Student: How does a binder grip a site where an exposed strand, with polar backbone groups to satisfy, runs beside helices bearing oily side chains? That is the problem posed by this HTH crp-type domain-containing protein from Lactobacillus.

The target sequence is MISKIVTSIPVTYDTFHKPGLNMIQCLILQLINTYDDGIGTEVSNKVIANFFSISTRTVSRSISKLEKLKYISTIYDRNKAIRIIHVLEEE

The starting minibinder is QKEGEKLIVTPLEKKSDGKYPPTIILTFNKASAKEIEKFLKEVYEILKILKEDYSNIEEIIKLLKKLSKKYPNFDIYLEIDGEIIPIKNPNQ

Predicted starting complex, target first:
Amino acid sequence: MISKIVTSIPVTYDTFHKPGLNMIQCLILQLINTYDDGIGTEVSNKVIANFFSISTRTVSRSISKLEKLKYISTIYDRNKAIRIIHVLEEE
Amino acid sequence: QKEGEKLIVTPLEKKSDGKYPPTIILTFNKASAKEIEKFLKEVYEILKILKEDYSNIEEIIKLLKKLSKKYPNFDIYLEIDGEIIPIKNPNQ
């Protein structure tokens, strides 16, 4: 089901209109949204870090900020030992 | 569509209407965080123009070509109405 290969991200004006995020954080959100097929995504911090040529530490901090600001939610599936990220709709 | 047949799965095909706004598609090639920030600010300025009106697409393509020359570590594509136009500096 999750065999999508994402090699680029599309950006529009609205991509960068996310209160509280810097531009790379907006793009990280956009990449997660690209992977989220409506039921969440298992995309790893390593995949995101490789996409932008940045460290996994930077990705981890960005994910934490996205979650704190309610742009995403994470659920850990303990049976599969995986993280599932859902992009949240804005109000 | 150019090299890389896994070239670009554009997420905009997820739009409900099947109609997509003009979109800049970016690939990143080993750029520093500071270079990325500068590049994205210029992309954003072009996106502002695209939001308002893109009736003169040739001028937008000229702006994107200048950006691609200034920042060679980024690949830029323009998607309009489902067509993908690679932005390449003829001198590169």

Tutor: It must replace water's hydrogen bonds while covering nonpolar surface. All structures and outcomes here are computed predictions, not experimental measurements. Each mutant is compared with the parent sequence, the best design so far.

Student: What about A to E at position 33? This binder helix alanine has no steady target contact.

Tutor: It is predicted to be tolerated. The glutamate rests against target I54 without evident benefit, so the parent stays.

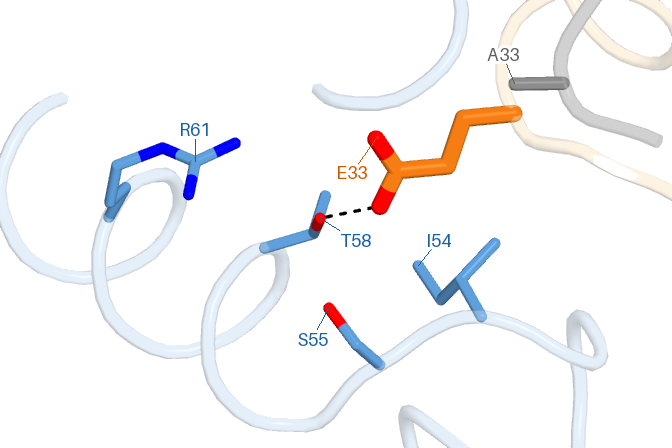
A to E at position 33 near target I54 and T58, with the old side chain gray, the new orange and the target blue. These views use one predicted model apiece and draw its polar contacts as dashes; a bond that most other predictions lack is treated as absent in the text.

Student: And I to T at position 24 with L to M at position 47? Binder I24 pairs its backbone with target V11 and packs against it; L47 touches target V11, T12, Y13 and F16.

Tutor: The pair is predicted to be damaging, with no reliable placement of the binder. Either change could disturb the packing around target V11.

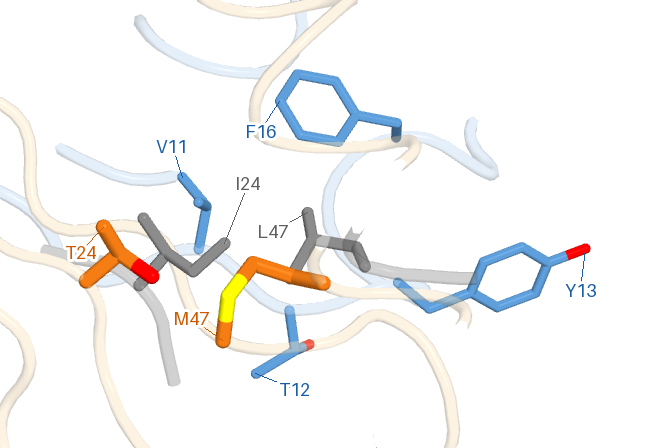
I to T at position 24 and L to M at position 47, overlaid near target V11 and F16.

Student: What if that same leucine changes alone, L to K at position 47?

Tutor: That is predicted to be severely damaging. No dependable pose emerges, probably because a charge is costly in this largely nonpolar patch.

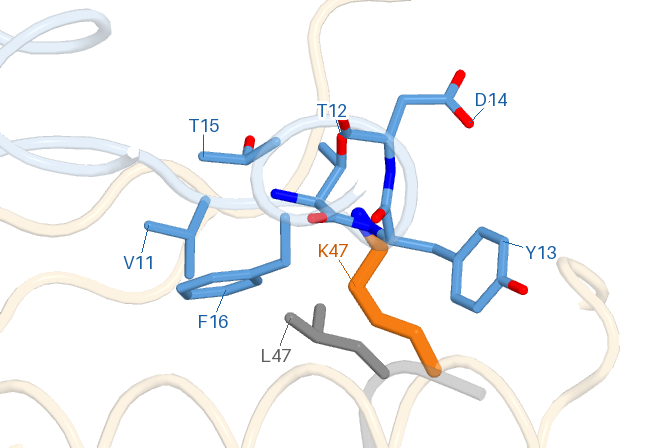
L to K at position 47, overlaid near target V11, Y13 and F16.

Student: Next, P to K at position 22 with L to K at position 40? The proline grazes target T12, and the leucine lies against target L27.

Tutor: Together they are predicted to be very damaging, leaving the pose uncertain. Burying lysine at 40 is a plausible cause, though the proline's loss may contribute.

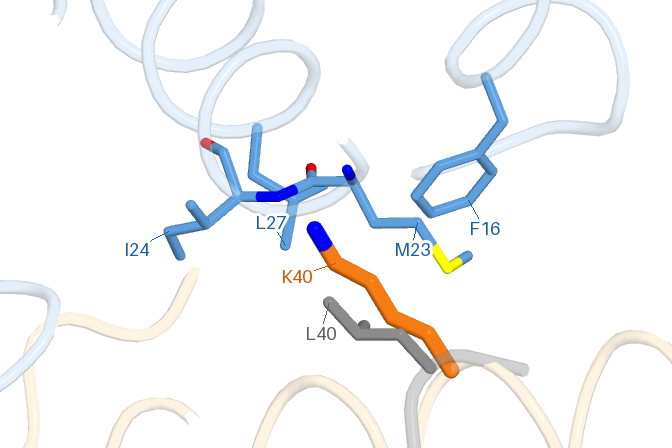
L to K at position 40, overlaid near target M23 and L27.

Student: How about just I to V at position 24, the residue paired with target V11?

Tutor: Even this is predicted to be damaging, and the binder has no clear placement. Valine suits strands, so the missing carbon may matter for packing.

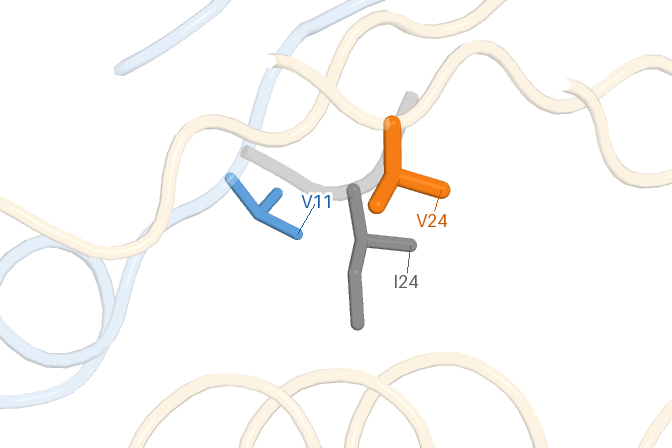
I to V at position 24, overlaid near target V11.

Student: And L to F at position 47, against target V11, Y13 and F16?

Tutor: Phenylalanine is predicted to be damaging, though less so than lysine. The pose is unresolved; apparently shape matters here as well as oiliness.

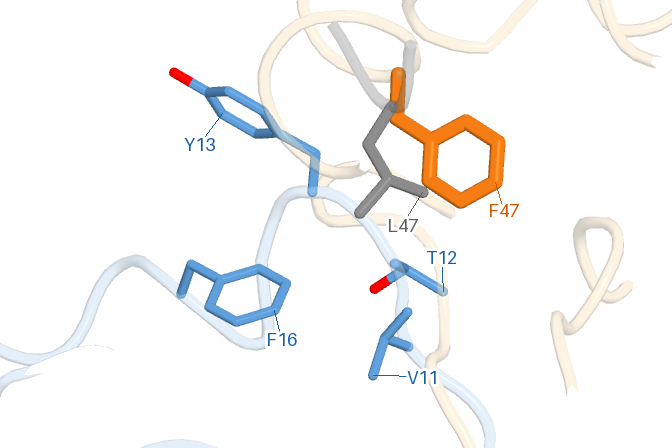
L to F at position 47, overlaid near target Y13 and F16.

Student: What of E to Y at position 79, in the binder's third strand, with no steady target contact?

Tutor: This is predicted to be advantageous and enters the parent sequence. The tyrosine makes no steady contact either, so the interface doesn't explain the gain.

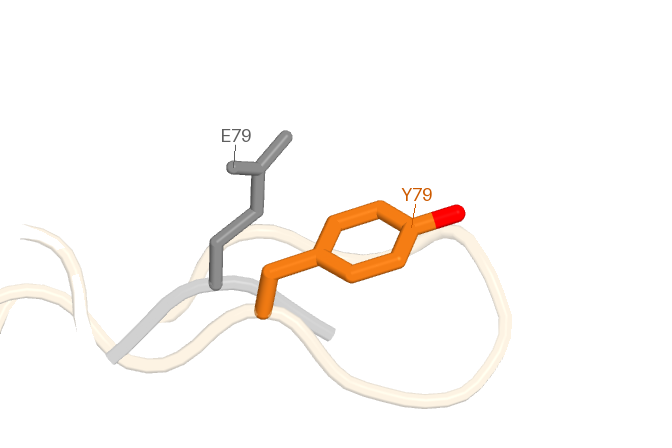
E to Y at position 79, with no target residue close enough to draw.

Student: On this parent, binder A33 brushes target S53 and I54. What does A to E at position 33 do here?

Tutor: Again it is predicted to be tolerated, and is not kept. Glutamate touches target I54 and hydrogen-bonds to T58. Binder F28 gains target L27, while binder I36 trades target F52 for I24, all without net benefit.

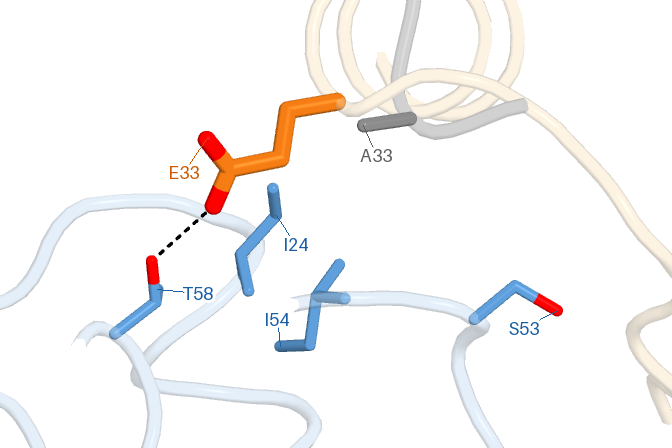
A to E at position 33 near target S53, I54 and T58.

Student: And L to V at position 7, whose backbone pairs with target I5?

Tutor: The substitution is predicted to be neutral, so the parent stands. The backbone bonds to target T7 instead, suggesting that this strand's alignment is loosely set.

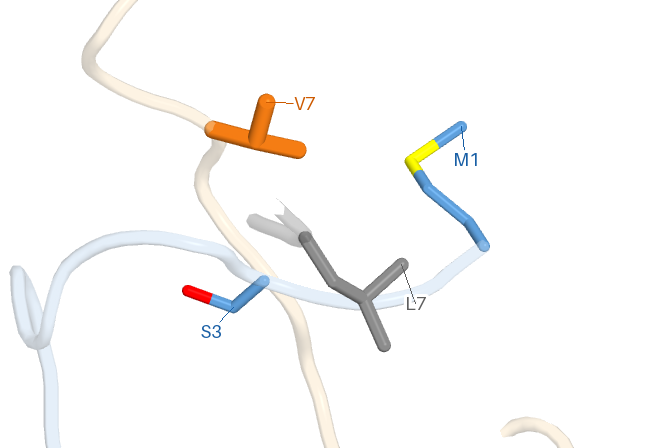
L to V at position 7, superimposed near target M1 and S3.

Student: Consider L to Q at position 26 with F to L at position 28. Binder L26 pairs with target I9 and touches V11; F28 packs against target I9, F51 and F52.

Tutor: These are predicted to be highly damaging, with no trustworthy pose. Added polarity and a lost ring could each weaken the nonpolar contact.

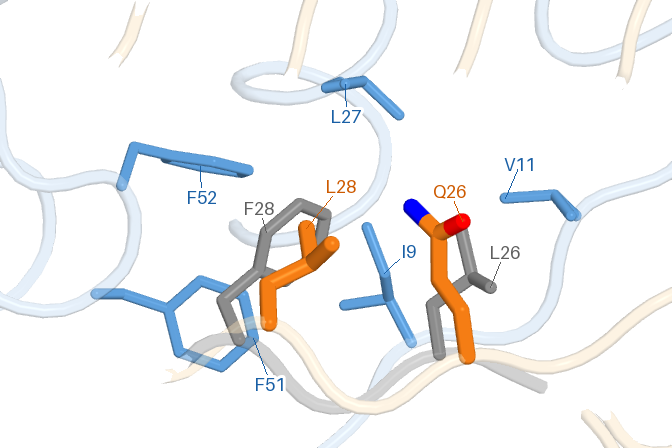
L to Q at position 26 and F to L at position 28 near target I9, V11, F51 and F52.

Student: What about I to N at position 8, which only skims target I5 and T7?

Tutor: It is predicted to be tolerated, but isn't adopted. Asparagine holds no steady contact, while binder L12 reaches target P10. The isoleucine seems to contribute little.

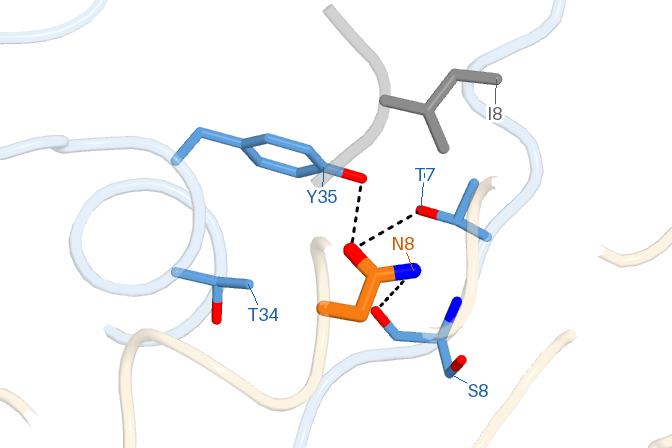
I to N at position 8, superimposed near target T7 and S8.

Student: And Y to F at position 44? The tyrosine touches target Y13, F16, H17 and M23, and hydrogen-bonds to H17.

Tutor: Removing that hydroxyl is predicted to be severely damaging. No convincing pose remains, which suggests that the bond to target H17 helps position the binder's helix.

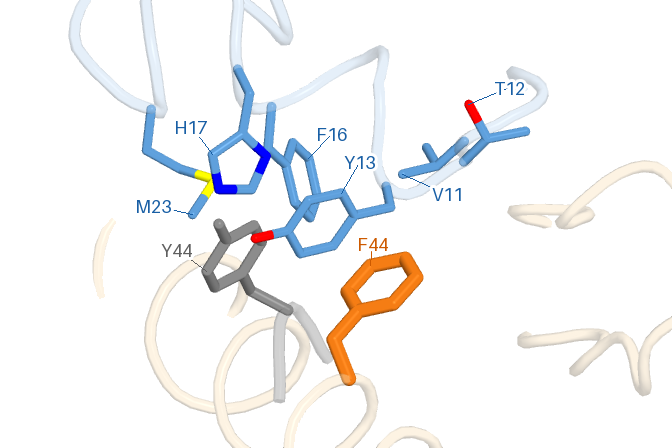
Y to F at position 44 near target Y13, F16, H17 and M23.

Student: Suppose I to V at position 24, beside target V11, accompanies F to Y at position 28, against target I9, F51 and F52?

Tutor: The mutant is predicted to be very damaging, and the pose shifts. Valine keeps the backbone pairing but loses the packing. Tyrosine touches target F51 and bonds to its backbone, but leaves I9 and F52. Valine alone cost less on the earlier parent, so the hydroxyl probably adds harm.

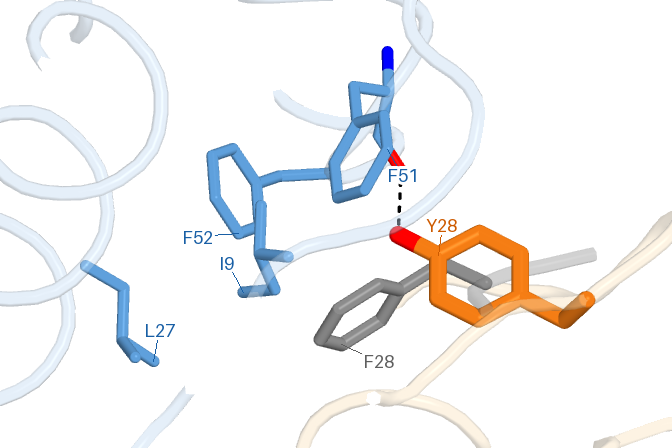
F to Y at position 28 near target I9, F51 and F52.

Student: What about G to E at position 4, K to W at position 15 and A to P at position 31? Of these binder loop residues, only the alanine has a steady contact, a backbone bond to target S53.

Tutor: The set is predicted to be advantageous and is carried forward. Binder E4 and W15 make no steady contact, and P31 merely brushes target S53. The contacts offer no explanation, and no single substitution can be credited.

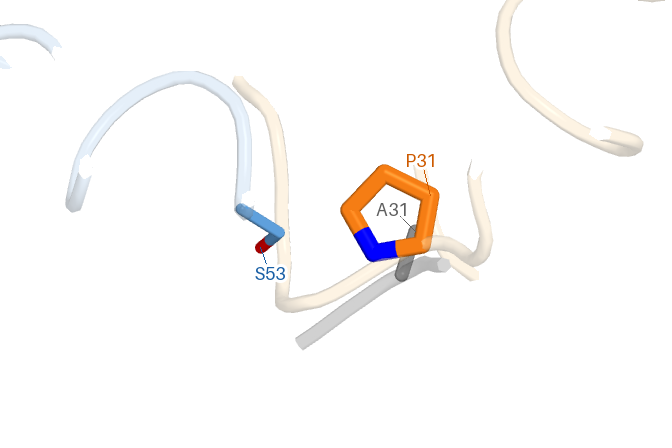
A to P at position 31 near target S53.

Student: Then P to L at position 31, beside target S53, with L to H at position 40, which covers target M23 and L27?

Tutor: This combination is predicted to be strongly damaging, without a settled pose. Polar histidine may suit that oily surface poorly, though the loop change is a possible cause too.

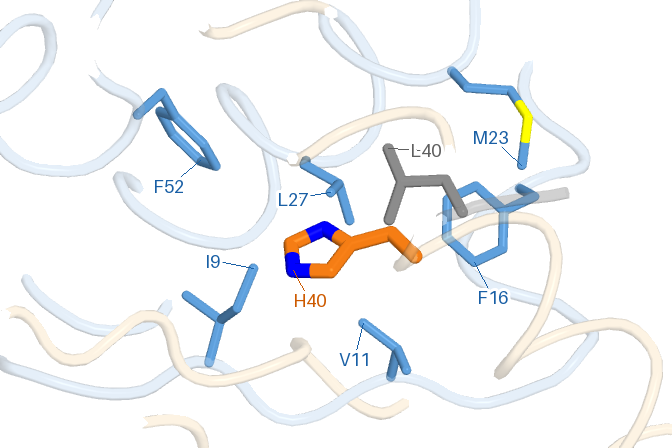
L to H at position 40, overlaid near target M23 and L27.

Student: And I to V at position 8, now touching target K4, with L to N at position 40, over target M23 and L27?

Tutor: They too are predicted to be very damaging, and no reliable pose appears. Position 8 accepted a more drastic change earlier, so suspicion falls on the polar residue at 40.

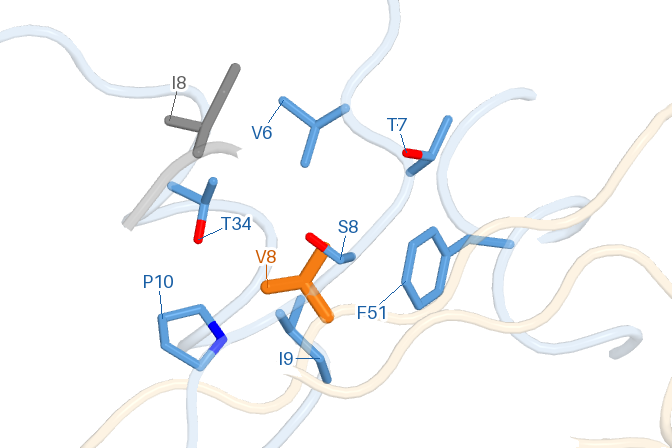
I to V at position 8, overlaid near target V6, T7 and S8.

Student: How about L to E at position 40, L to I at position 47 and K to A at position 48? The leucines cover the target's patches around L27 and F16, and the lysine lies against target Y13.

Tutor: The trio is predicted to be severely damaging, with placement uncertain. A buried charge, altered branching and a shortened side chain could all contribute.

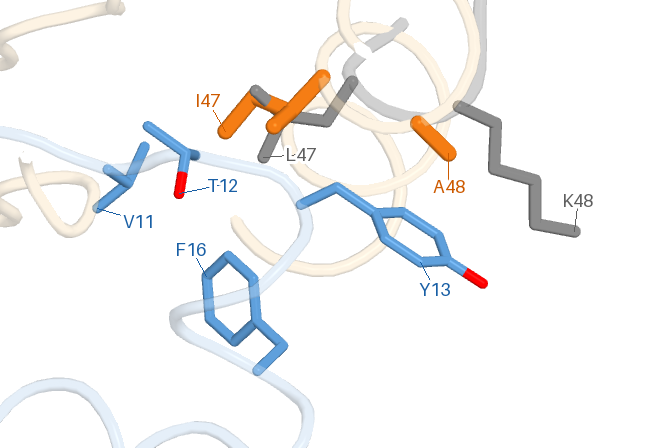
L to I at position 47 and K to A at position 48, overlaid near target Y13 and F16.

Student: And P to K at position 11 with A to E at position 33? The proline touches target P10; the alanine has no steady contact.

Tutor: This pair is predicted to be advantageous and is kept. Lysine hydrogen-bonds to the backbone of target N33 and D36 and packs against N33 and T34, while glutamate touches target I54. Binder V9 and T10 gain bonds to target S8, though binder I25 leaves target P10. Since the glutamate alone was neutral on earlier parents, lysine is the likelier contributor, perhaps also because removing proline frees the backbone to pair.

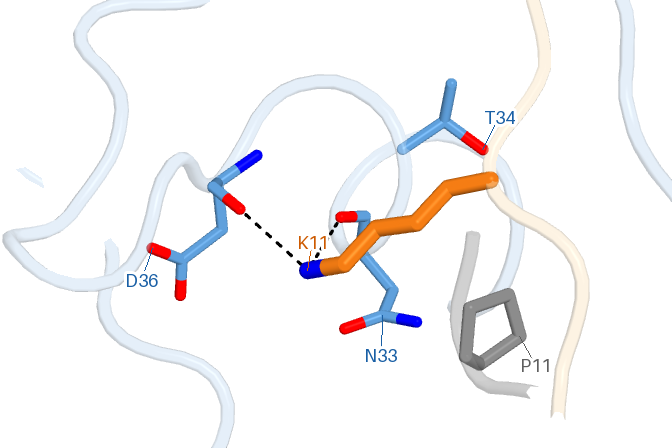
P to K at position 11, superimposed near target N33, T34 and D36.

Student: Which design is best overall?

Tutor: That last mutant, carrying E4, K11, W15, P31, E33 and Y79. It is predicted to be far better than the start, with a confidently modelled interface.

Its sequence is QKEEEKLIVTKLEKWSDGKYPPTIILTFNKPSEKEIEKFLKEVYEILKILKEDYSNIEEIIKLLKKLSKKYPNFDIYLYIDGEIIPIKNPNQ

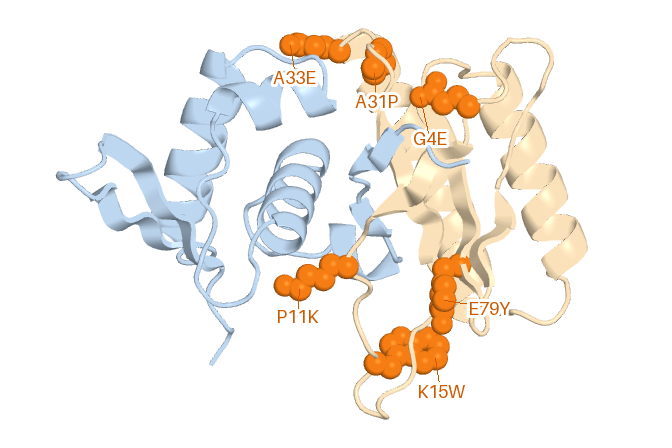
The final complex, with the target pale blue, the binder pale orange and side chains that differ from the start as orange spheres.

Student: So what does this target want from a binder?

Tutor: The predictions favor backbone pairing along its exposed strand: binder L7 and V9 with target K4, V6 and S8, and binder I24 and L26 with target V11 and I9. Around that, they favor closely fitting nonpolar side chains: isoleucine at 24, leucine at 47 against target V11 and F16, and, judging from combined substitutions, leucine at 26, phenylalanine at 28 against target F51 and F52, and leucine at 40 over target M23 and L27.

They also favor tyrosine at 44 to bond with target H17, and probably lysine at 11 to reach backbone carbonyls. Positions 7, 8 and 33 appear more forgiving. The changes to avoid are charge or polarity in the oily patches, resizing 24 or 47, and removing the hydroxyl at 44.